Target, a bacterial DUF86 domain-containing protein: MPRNEDAIRLRHMLEAARAARGYVGSKTREDFFKDNQCRDAVVRCIEVIGEAASRLSQECQTEFPQIPWKNIISMRNRLIHAYYDINIDTVWSTVTEDLPPLITELEKIL
Starting antibody, heavy- and light-chain variable domains: VH: EVQLLESGGGLVQPGGSLRLSCAASGFTRNGLSMSWVRQAPGKGLEWVSAIAEPFGFKYYADSVKGRFTISRDNSKNTLYLQMNSLRAEDTAVYYCAKRTDDIYYWGQGTLVTVSS VL: DIQMTQSPSSLSASVGDRVTITCRASQSVGSALNWYQQKPGKAPKLLIYAASKLQSGVPSRFSGSGSGTDFTLTISSLQPEDFATYYCQQSAVNPIRTFGQGTKVEIK

Predicted complex (target, then binder):
């Protein structure tokens, strides 16, 4: 039975968000600033989240307006275009402030 | 120089509404979270609401969920708090705060009084 | 949510006394703990950040210590201008910033 394409994309977002949270684990901000490998992995997860979100139908985005779709997609575009000026505090803020509620909302949907 | 300026406080009857504003200037970093913290007369500091960056997920203390709405206009560098269904216990000085690393910068506060 | 419990809730002290205020978190916050001073009618003023780092312009009689769940603010020799209310604040769980209930320091 074919899967709903939006459901597949939502699951990709959820899996990437969970992975980014897992990579950070119990690290402090200071630990995160020192760990280039963790930061690069987290940045990649945020890119995956934004890419999957950009491929969602408008109907799906309208059905779940509590998720800030435009800003999620916009962050992916910023990461692609501003590679040399990636702000580590912005990445830290995304993982620690935005990903937890994103995971919660995606779990309710799926 | 970093500045946060709150406005929109005043006297309102129970069940009424107010909209607070906080204009931010002098910050060199975009995408940092902002929040509202309140203090009732003679009481301690209570965190009320925050808006995360960069996605903009919104957080609320249980005491205000469903009644208050935080929002941000990045083109104006301004944080808002829409307060509906106000109660006497919402009477407080409301501070705007902006996080940089582990440090908050605070405004001077705006007084909200909810009284008949 | 992380609960922050300060002790004592109030104290009376004389100028020159050593004052100790404690703050306990319900779960580890690492070193992500700040101390604020607030005088009546004023916004809170940051004293200590990252548990033990003194904010610029804050007198050296203020110090902070601790990590994990137990933290202490110490005023080594209380001055007249130090009569105020002191708050701890956790900053480990973004963007939620939980405050202790405060400790009022009064002149004896």
């Amino acid at each position: 039975m074919p899967r709903n394409e939006d459901a597949i994309r939502l699951r990709h977002m959820l899996e990437a968000a969970r992975a980014a949270r897992g990579y950070v684990g119990s690290k402090t901000r200071e630990d995160f600033f020192k760990d280039n490998q963790c930061r690069d992995a987290v940045v990649r997860c945020i890119e995956v989240i934004g890419e999957a979100a950009s491929r969602l139908s408008q109907e799906c985005q309208t059905e779940f307006p509590q998720i800030p779709w435009k800003n999620i997609i916009s962050m992916r575009n910023r990461l692609i275009h501003a590679y040399y000026d990636i702000n580590i505090d912005t990445v830290w803020s995304t993982v620690t402030e935005d990903l937890p509620p994103l995971i919660t909302e995606l779990e309710k949907i799926l | 120089e970093v500045q946060l300026l709150e406005s929109g406080g005043g006297l309102v009857q129970p069940g009424g509404s107010l909209r607070l504003s906080c204009a931010a200037s002098g910050f060199t970093r975009n995408g940092l979270s902002m929040s509202w913290v309140r203090q009732a007369p003679g009481k301690g500091l209570e965190w009320v609401s925050a808006i995360a960056e960069p996605f903009g997920f919104k957080y609320y203390a249980d005491s205000v969920k469903g009644r208050f709405t935080i929002s941000r206009d990045n083109s104006k560098n301004t944080l808002y708090l829409q307060m509906n269904s106000l109660r006497a216990e919402d009477t407080a000085v409301y501070y705007c705060a902006k996080r940089t690393d582990d440090i908050y910068y605070w405004g001077q506060g705006t007084l909200v009084t909810v009284s008949s | 949510d992380i609960q922050m419990t300060q002790s004592p809730s109030s104290l009376s002290a004389s100028v020159g006394d050593r004052v100790t205020i404690t703050c306990r978190a319900s779960q580890s916050v690492g070193s992500a703990l700040n101390w604020y001073q607030q005088k009546p009618g004023k916004a809170p003023k940051l004293l200590i950040y990252a548990a033990s780092k003194l904010q610029s312009g804050v007198p050296s009689r203020f110090s902070g210590s601790g990590s994990g769940t137990d933290f202490t603010l110490t005023i080594s020799s209380l001055q007249p201008e130090d009569f105020a209310t002191y708050y701890c604040q956790q900053s480990a769980v973004n963007p939620i910033r939980t405050f202790g209930q405060g400790t009022k320091v009064e002149i004896k």

All poses and all outcomes described here were computed, and none was measured in the laboratory. Residues were numbered sequentially along each chain.

The target site was built mostly from helices, with a short loop at Q66, I67 and P68. It combined an apolar patch (I46, I72, M75, L99, P101 and L102) with acidic residues (D89, E97 and D98) and two basic ones (R29 and R78). In the modelled starting complex the heavy chain made most of the contacts. Heavy-chain F55 lay against I72, M75, T94 and D98 of the target, and F57 against P68, D98, P101 and L102. Heavy-chain R99 formed a salt bridge with the target's E97, and D101 formed one with the target's R29. From the light chain, N94 rested against E97. This antibody served as the first template.

The first variant carried heavy-chain P54G + D102P and was predicted to be beneficial. In the template, P54 in CDR-H2 had rested against M75, T90 and T94 of the target; G54 gave up that contact and instead made a backbone hydrogen bond to D98. Residue 102, in CDR-H3, had no steady target contact before or after. Nearby, heavy-chain F55 gained contact with I46 and L99, while D101 lost its salt bridge with the target's R29. The added apolar contact of F55 may have outweighed that loss, but the two edits were not separated. Both were carried forward into the new template.

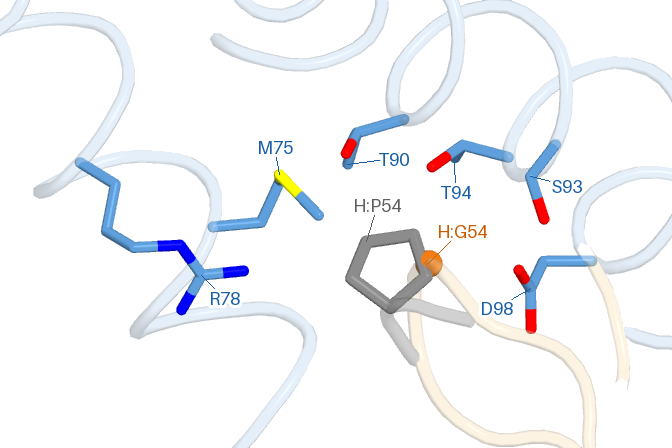
Close-up of heavy-chain P54G, with the old side chain in gray, the new one in orange and target residues M75, R78, T90, S93, T94 and D98 in blue. These views use one predicted model apiece and draw its polar contacts as dashes; a bond that most other predictions lack is treated as absent in the text.

Heavy-chain N30Y + D101M came next, and computed binding went down. In CDR-H1, N30 had only grazed the target's N87, whereas Y30 lay against R78. In CDR-H3, D101 had been in light contact with R29 and W92 of the target, and M101 settled against R29. Heavy-chain F55 also reached L102. One possible reason for the loss is that methionine took away a negative charge next to the basic R29. The template was unchanged.

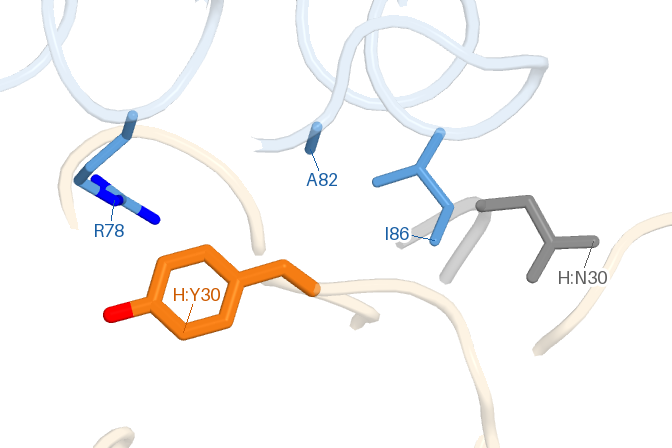
Close-up of heavy-chain N30Y, with the old binder laid onto the new pose and target residues R78, A82 and I86 drawn.

In the variant with heavy-chain N30Y + R99Q, the pair was predicted to be deleterious. This time Y30 made only slight contact with the target's R29 and D89. R99 had held a salt bridge with E97, and Q99 had no steady contact in its place; light-chain P95 also came away from E97. The loss of the charge pair with E97 is a likely contributor, since glutamine is uncharged. N30Y had now appeared in two unfavorable variants, each time with a different partner, so its own effect remained unresolved. The template stood.

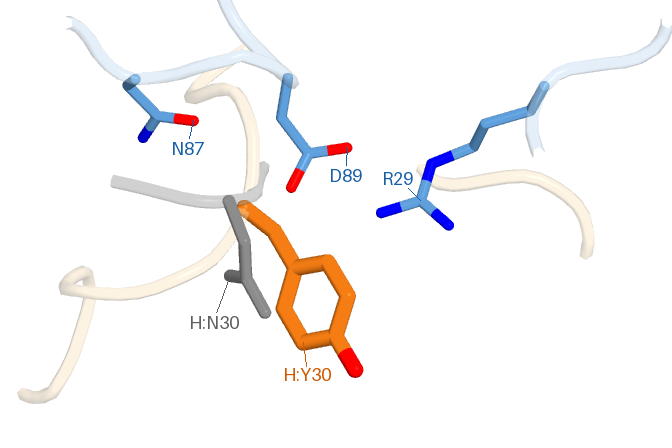
Close-up of heavy-chain N30Y, shown with target residues R29, N87 and D89.

Two CDR-H2 edits, heavy-chain G54Y + F57V, were computed to be highly unfavorable. In the template, G54 made a backbone hydrogen bond to D98, and F57 lay against P68, D98, P101 and L102 while its backbone also bonded to D98. The model of the variant was too uncertain for its new contacts to be read. Valine is smaller than phenylalanine and not aromatic, so it may have filled the surface around P101 and L102 poorly, though the bulky Y54 could equally have been at fault. Neither edit was kept.

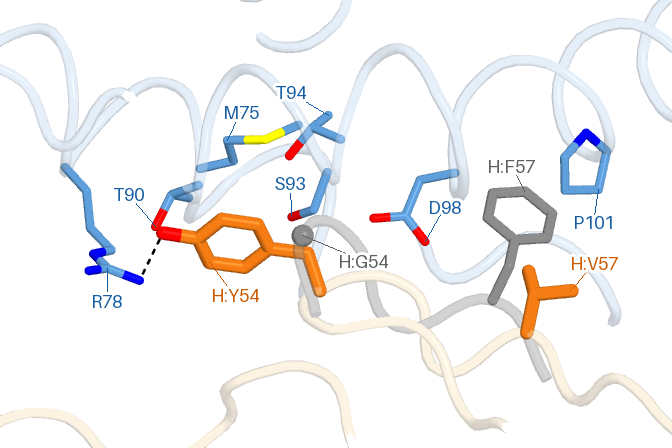
Close-up of heavy-chain G54Y and F57V, with target residues M75, R78, T90, S93, T94, D98 and P101.

Heavy-chain G54D + R99L was predicted to be severely damaging. The edits replaced the glycine that bonded to D98 through its backbone and the arginine paired with E97. No reliable pose was obtained, so the new contacts are unknown. Both edits made the binder less positive opposite two acidic target residues, which offers a plausible explanation without dividing the blame. The template was retained.

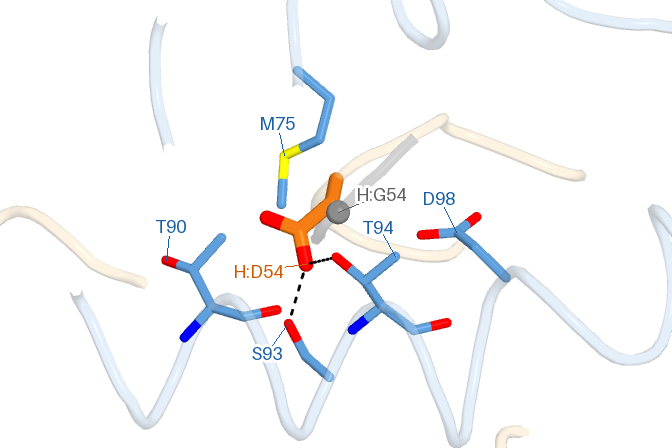
Close-up of heavy-chain G54D, with target residues M75, T90, S93, T94 and D98.

For heavy-chain L32N + F57V, computed binding went down sharply. L32, in CDR-H1, had rested against the target's S93, and F57 had covered P68, D98, P101 and L102. Again the predicted complex was too uncertain to show what replaced these contacts. Both edits reduced apolar side-chain surface, which may have weakened the interface. F57V had now accompanied two large losses, which cast suspicion on it but did not isolate it. The template remained in place.

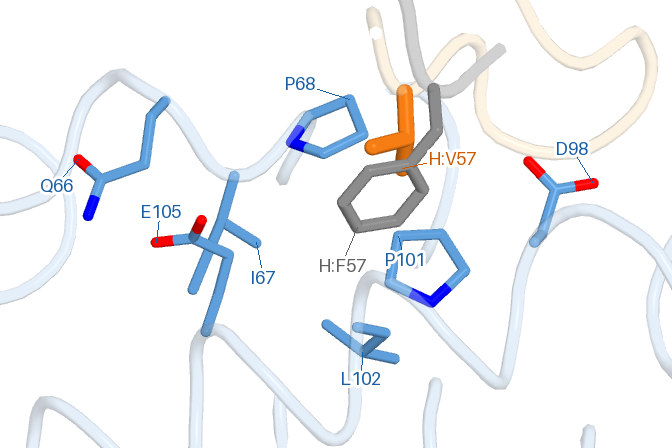
Close-up of heavy-chain F57V, with target residues Q66, I67, P68, D98, P101, L102 and E105.

The variant with heavy-chain G54S + D101R was predicted to be harmful. S54 kept the backbone hydrogen bond to D98, added one to T94, and lay against M75 and T94. R101 rested against R29 and D89 of the target, where D101 had only brushed R29 and W92. Heavy-chain E53 gained hydrogen bonds to T90 and S93, but S33 lost its bond to E97 and F55 lost contact with I46. The new arginine sat near the target's R29, and repulsion between the like charges may have offset the added contacts. The template did not change.

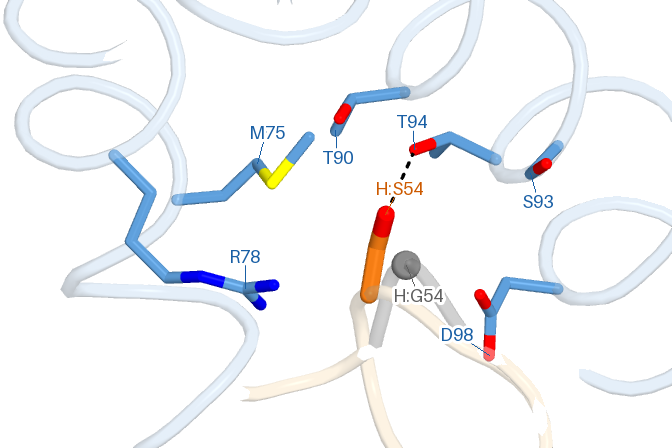
Close-up of heavy-chain G54S, with target residues M75, R78, T90, S93, T94 and D98.

Heavy-chain A52H + F57I was computed to be strongly unfavorable. A52 had been a small contact against E97, and F57 the larger one over P68, D98, P101 and L102. The pose could not be trusted, so the fate of either contact is unclear. Isoleucine is apolar like phenylalanine but lacks the aromatic ring, which suggests that apolar character alone may not suffice at position 57; A52H could also have contributed. The template was kept.

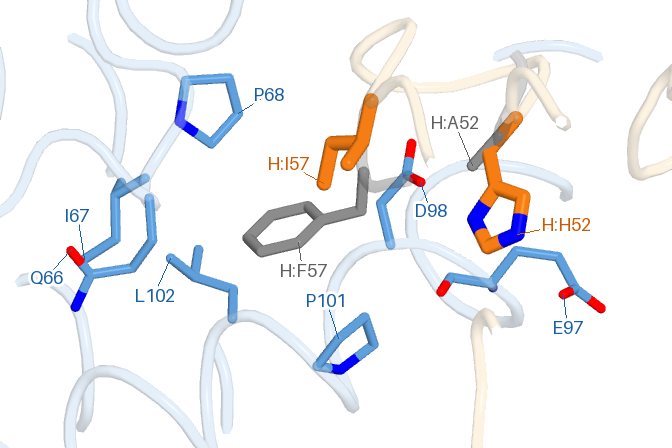
Close-up of heavy-chain A52H and F57I, with target residues Q66, I67, P68, E97, D98, P101 and L102.

With heavy-chain G54N + P102D, which restored the starting residue at position 102, the outcome was predicted to be deleterious. N54 was richly bonded: its side chain reached S93, T94 and the backbone of T90, it touched M75, and its own backbone still bonded to D98. D102 came lightly near the target's R29, and D101 regained its salt bridge there. Against this, F55 lost I46, F57 lost its backbone bond to D98, and heavy-chain E53 moved close to E97. That approach of two negative charges may have been part of the cost. The template was not replaced.

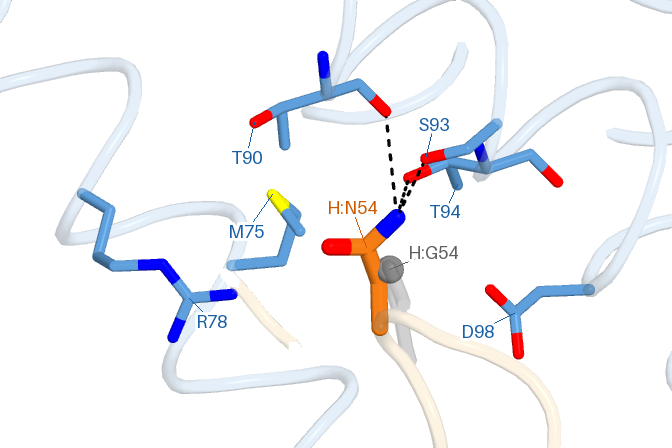
Close-up of heavy-chain G54N, with target residues M75, R78, T90, S93, T94 and D98.

Heavy-chain G54H + F55H was predicted to be profoundly damaging. F55 had been the most extensively engaged residue of the template, lying among I46, I72, M75, T94, D98 and L99, with backbone hydrogen bonds to N71 and D98. The model gave no dependable placement for either histidine. Histidine is more polar than phenylalanine and would be expected to suit this largely apolar surface less well, although G54H was changed at the same time. The template carried on unaltered.

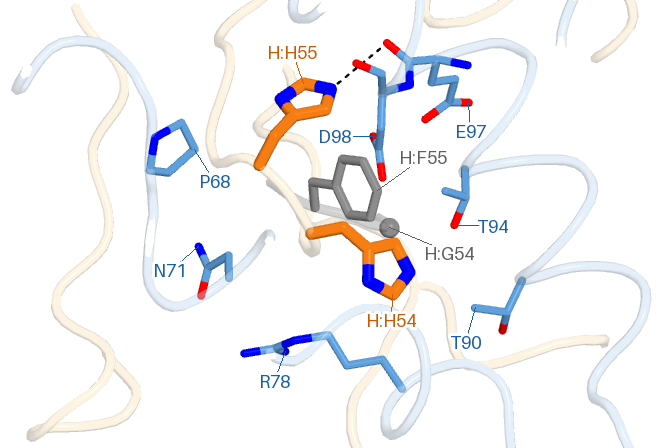
Close-up of heavy-chain G54H and F55H, with target residues P68, N71, R78, T90, T94, E97 and D98.

The pair heavy-chain E53L + G56V was predicted to be neutral. E53 had made light contact with S93, E97 and D98, whereas L53 formed backbone hydrogen bonds to R78 and S93. V56 kept the backbone bond to D98 that G56 had made and added contact with N71. F55 also reached I49 and L102, and D101 lay against the target's R29. The contacts do not explain why these gains brought no predicted improvement. With no advantage shown, the template was left as it was.

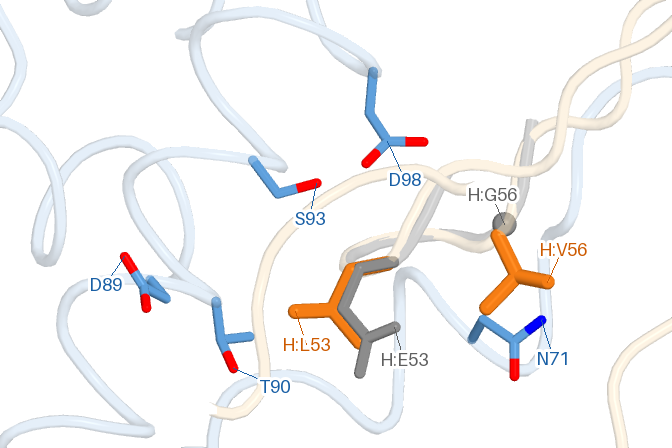
Close-up of heavy-chain E53L and G56V, with target residues N71, D89, T90, S93 and D98.

Heavy-chain F55G + light-chain P95G was computed to be markedly unfavorable. The first edit removed the whole side chain that had lain against I46, I72, M75, T94, D98 and L99; the second removed a light-chain contact with E97. No trustworthy pose emerged. The missing aromatic side chain is the likelier cause, given how much more of the target it had touched, but the pair did not prove this. The template was unaffected.

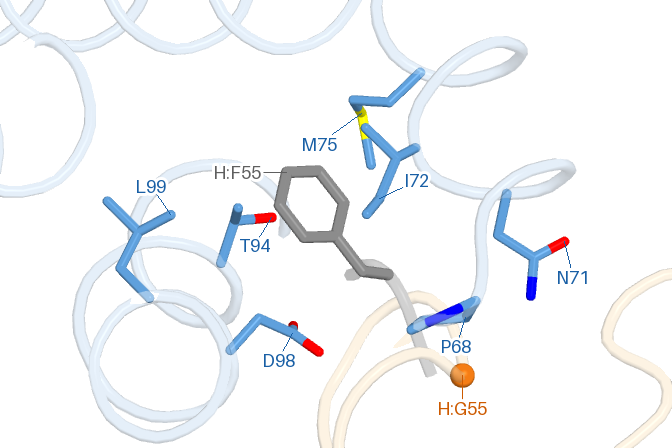
Close-up of heavy-chain F55G, with the variant laid onto the earlier design's pose and target residues P68, N71, I72, M75, T94, D98 and L99 drawn.

Heavy-chain N30G + A52L was predicted to be advantageous. G30 made a backbone hydrogen bond to D89, where N30 had only skimmed N87. L52 touched both E97 and D98, where A52 had touched E97 alone. L32 gained contact with E97, and E53 gained a backbone bond to R78. There were losses too: S33 no longer bonded to E97, F57 lost its backbone bond to D98, and Y59 left P101. Leucine's larger side chain may have helped by covering more of the target, but credit could not be divided between the edits. Both joined P54G and D102P in the new template.

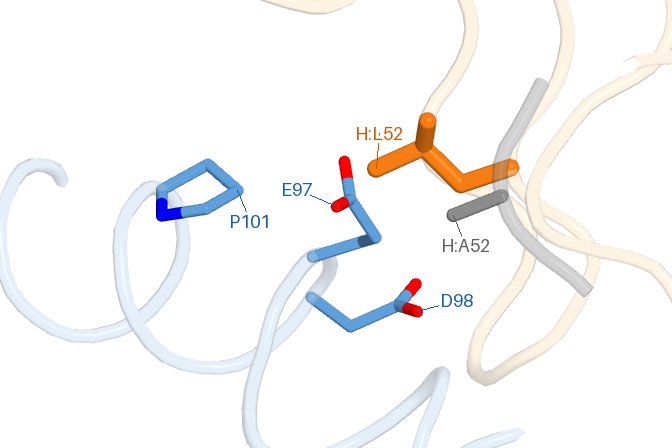
Close-up of heavy-chain A52L, with target residues E97, D98 and P101.

On this updated template, heavy-chain G54Q + R99N was predicted to be extremely harmful. G54 now had backbone hydrogen bonds to R78 and D98; Q54 kept only the one to D98, while its side chain lay against M75, T90, S93 and D98. R99 lost its salt bridge with E97, and N99 found no steady contact. G30 also lost its bond to D89, and L32 its contact with S93. The missing charge pair probably mattered, as asparagine is neutral, but the share due to G54Q is unknown. Neither edit was adopted.

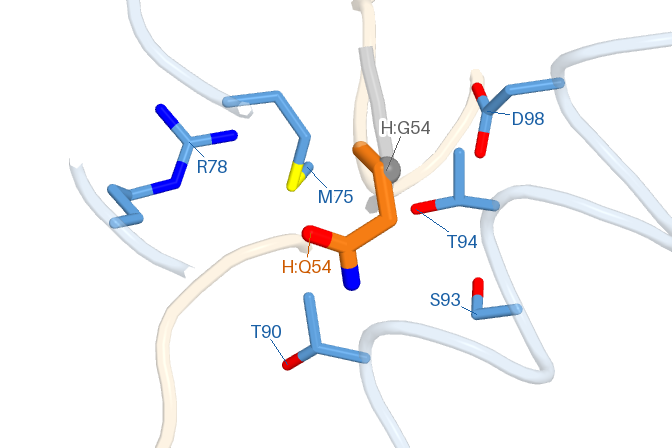
Close-up of heavy-chain G54Q, with target residues M75, R78, T90, S93, T94 and D98.

Heavy-chain G54A + light-chain V93T was predicted to be tolerated, with no real change in computed binding. A54 rested against S93 and T94 but lost the backbone hydrogen bonds of G54 to R78 and D98. E53 and G56 lost backbone bonds as well, to R78 and D98 respectively. Light-chain residue 93 had no steady target contact in either form. The small methyl group of alanine may have compensated for some of the lost bonding. The template stayed the same.

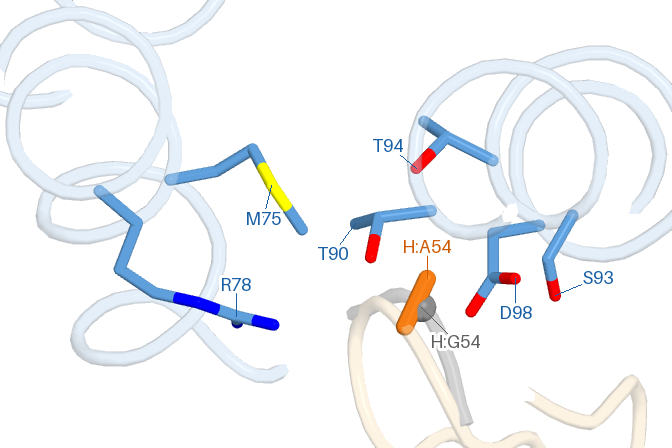
Close-up of heavy-chain G54A, with target residues M75, R78, T90, S93, T94 and D98.

Heavy-chain G54A + light-chain V29I was likewise predicted to be harmless, leaving computed binding about level. A54 lay against T94, again without the backbone bonds of G54. G56 lost its bond to D98, while D101 gained a hydrogen bond to W92. Light-chain residue 29, in CDR-L1, made no steady contact before or after. These mixed changes may simply have balanced. The template was not updated.

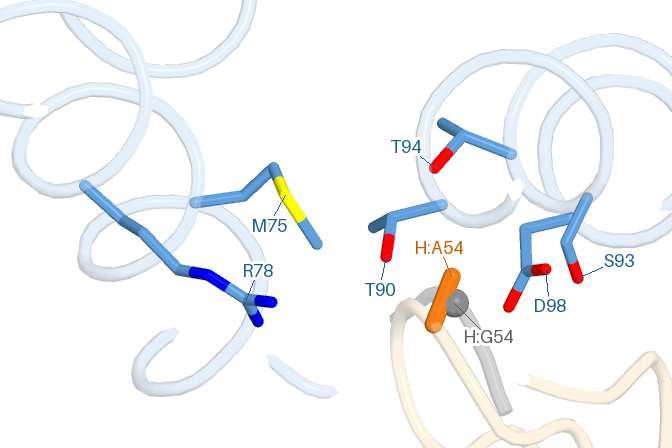
Close-up of heavy-chain G54A from the variant with light-chain V29I, with target residues M75, R78, T90, S93, T94 and D98.

The best design was therefore the template carrying heavy-chain N30G, A52L, P54G and D102P, with the light chain unchanged. It was predicted to be far better than the starting antibody, and its modelled interface was confident.

Best design, heavy- and light-chain variable domains: VH: EVQLLESGGGLVQPGGSLRLSCAASGFTRGGLSMSWVRQAPGKGLEWVSAILEGFGFKYYADSVKGRFTISRDNSKNTLYLQMNSLRAEDTAVYYCAKRTDPIYYWGQGTLVTVSS VL: DIQMTQSPSSLSASVGDRVTITCRASQSVGSALNWYQQKPGKAPKLLIYAASKLQSGVPSRFSGSGSGTDFTLTISSLQPEDFATYYCQQSAVNPIRTFGQGTKVEIK

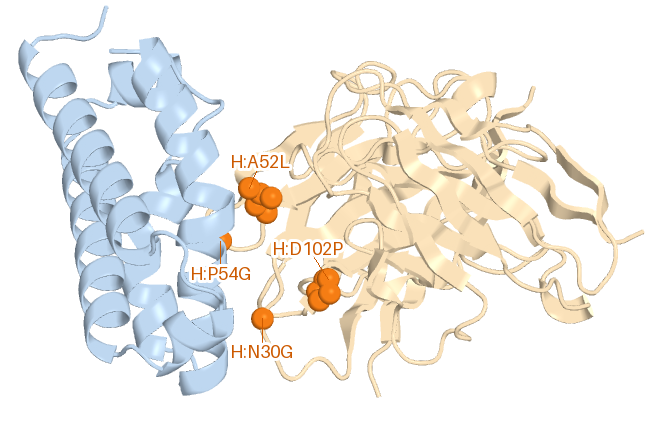
The whole final complex, with the target in pale blue, the binder in pale orange and the side chains that differ from the start as orange spheres.

Overall, the predictions favored a binder that met this target mainly through heavy-chain CDR-H2. Position 55 called for a large aromatic side chain against I46, I72, M75 and L99: the variants with histidine or glycine there were both strongly unfavorable. Position 57 also favored phenylalanine, beside P68, P101 and L102, since every variant with valine or isoleucine fared far worse. Position 99 favored a positive charge facing E97; glutamine, leucine and asparagine all accompanied losses. Each of these edits had a partner, so the lessons are consistent rather than proven.

Position 54 favored a very small residue. Glycine was present in both improved designs and alanine was tolerated, whereas serine and asparagine accompanied plain losses, and aspartate, histidine, glutamine and tyrosine large ones. Extra hydrogen bonds there did not guarantee a better prediction. Leucine at 52 and glycine at 30 were favored as a pair, while tyrosine at 30 and histidine at 52 appeared only in unfavorable variants. Replacing D101 near the target's R29 was best avoided, though this too was never tested alone. Positions 53 and 56 seemed more permissive, and the benefit of proline at 102 remained unexplained by any contact.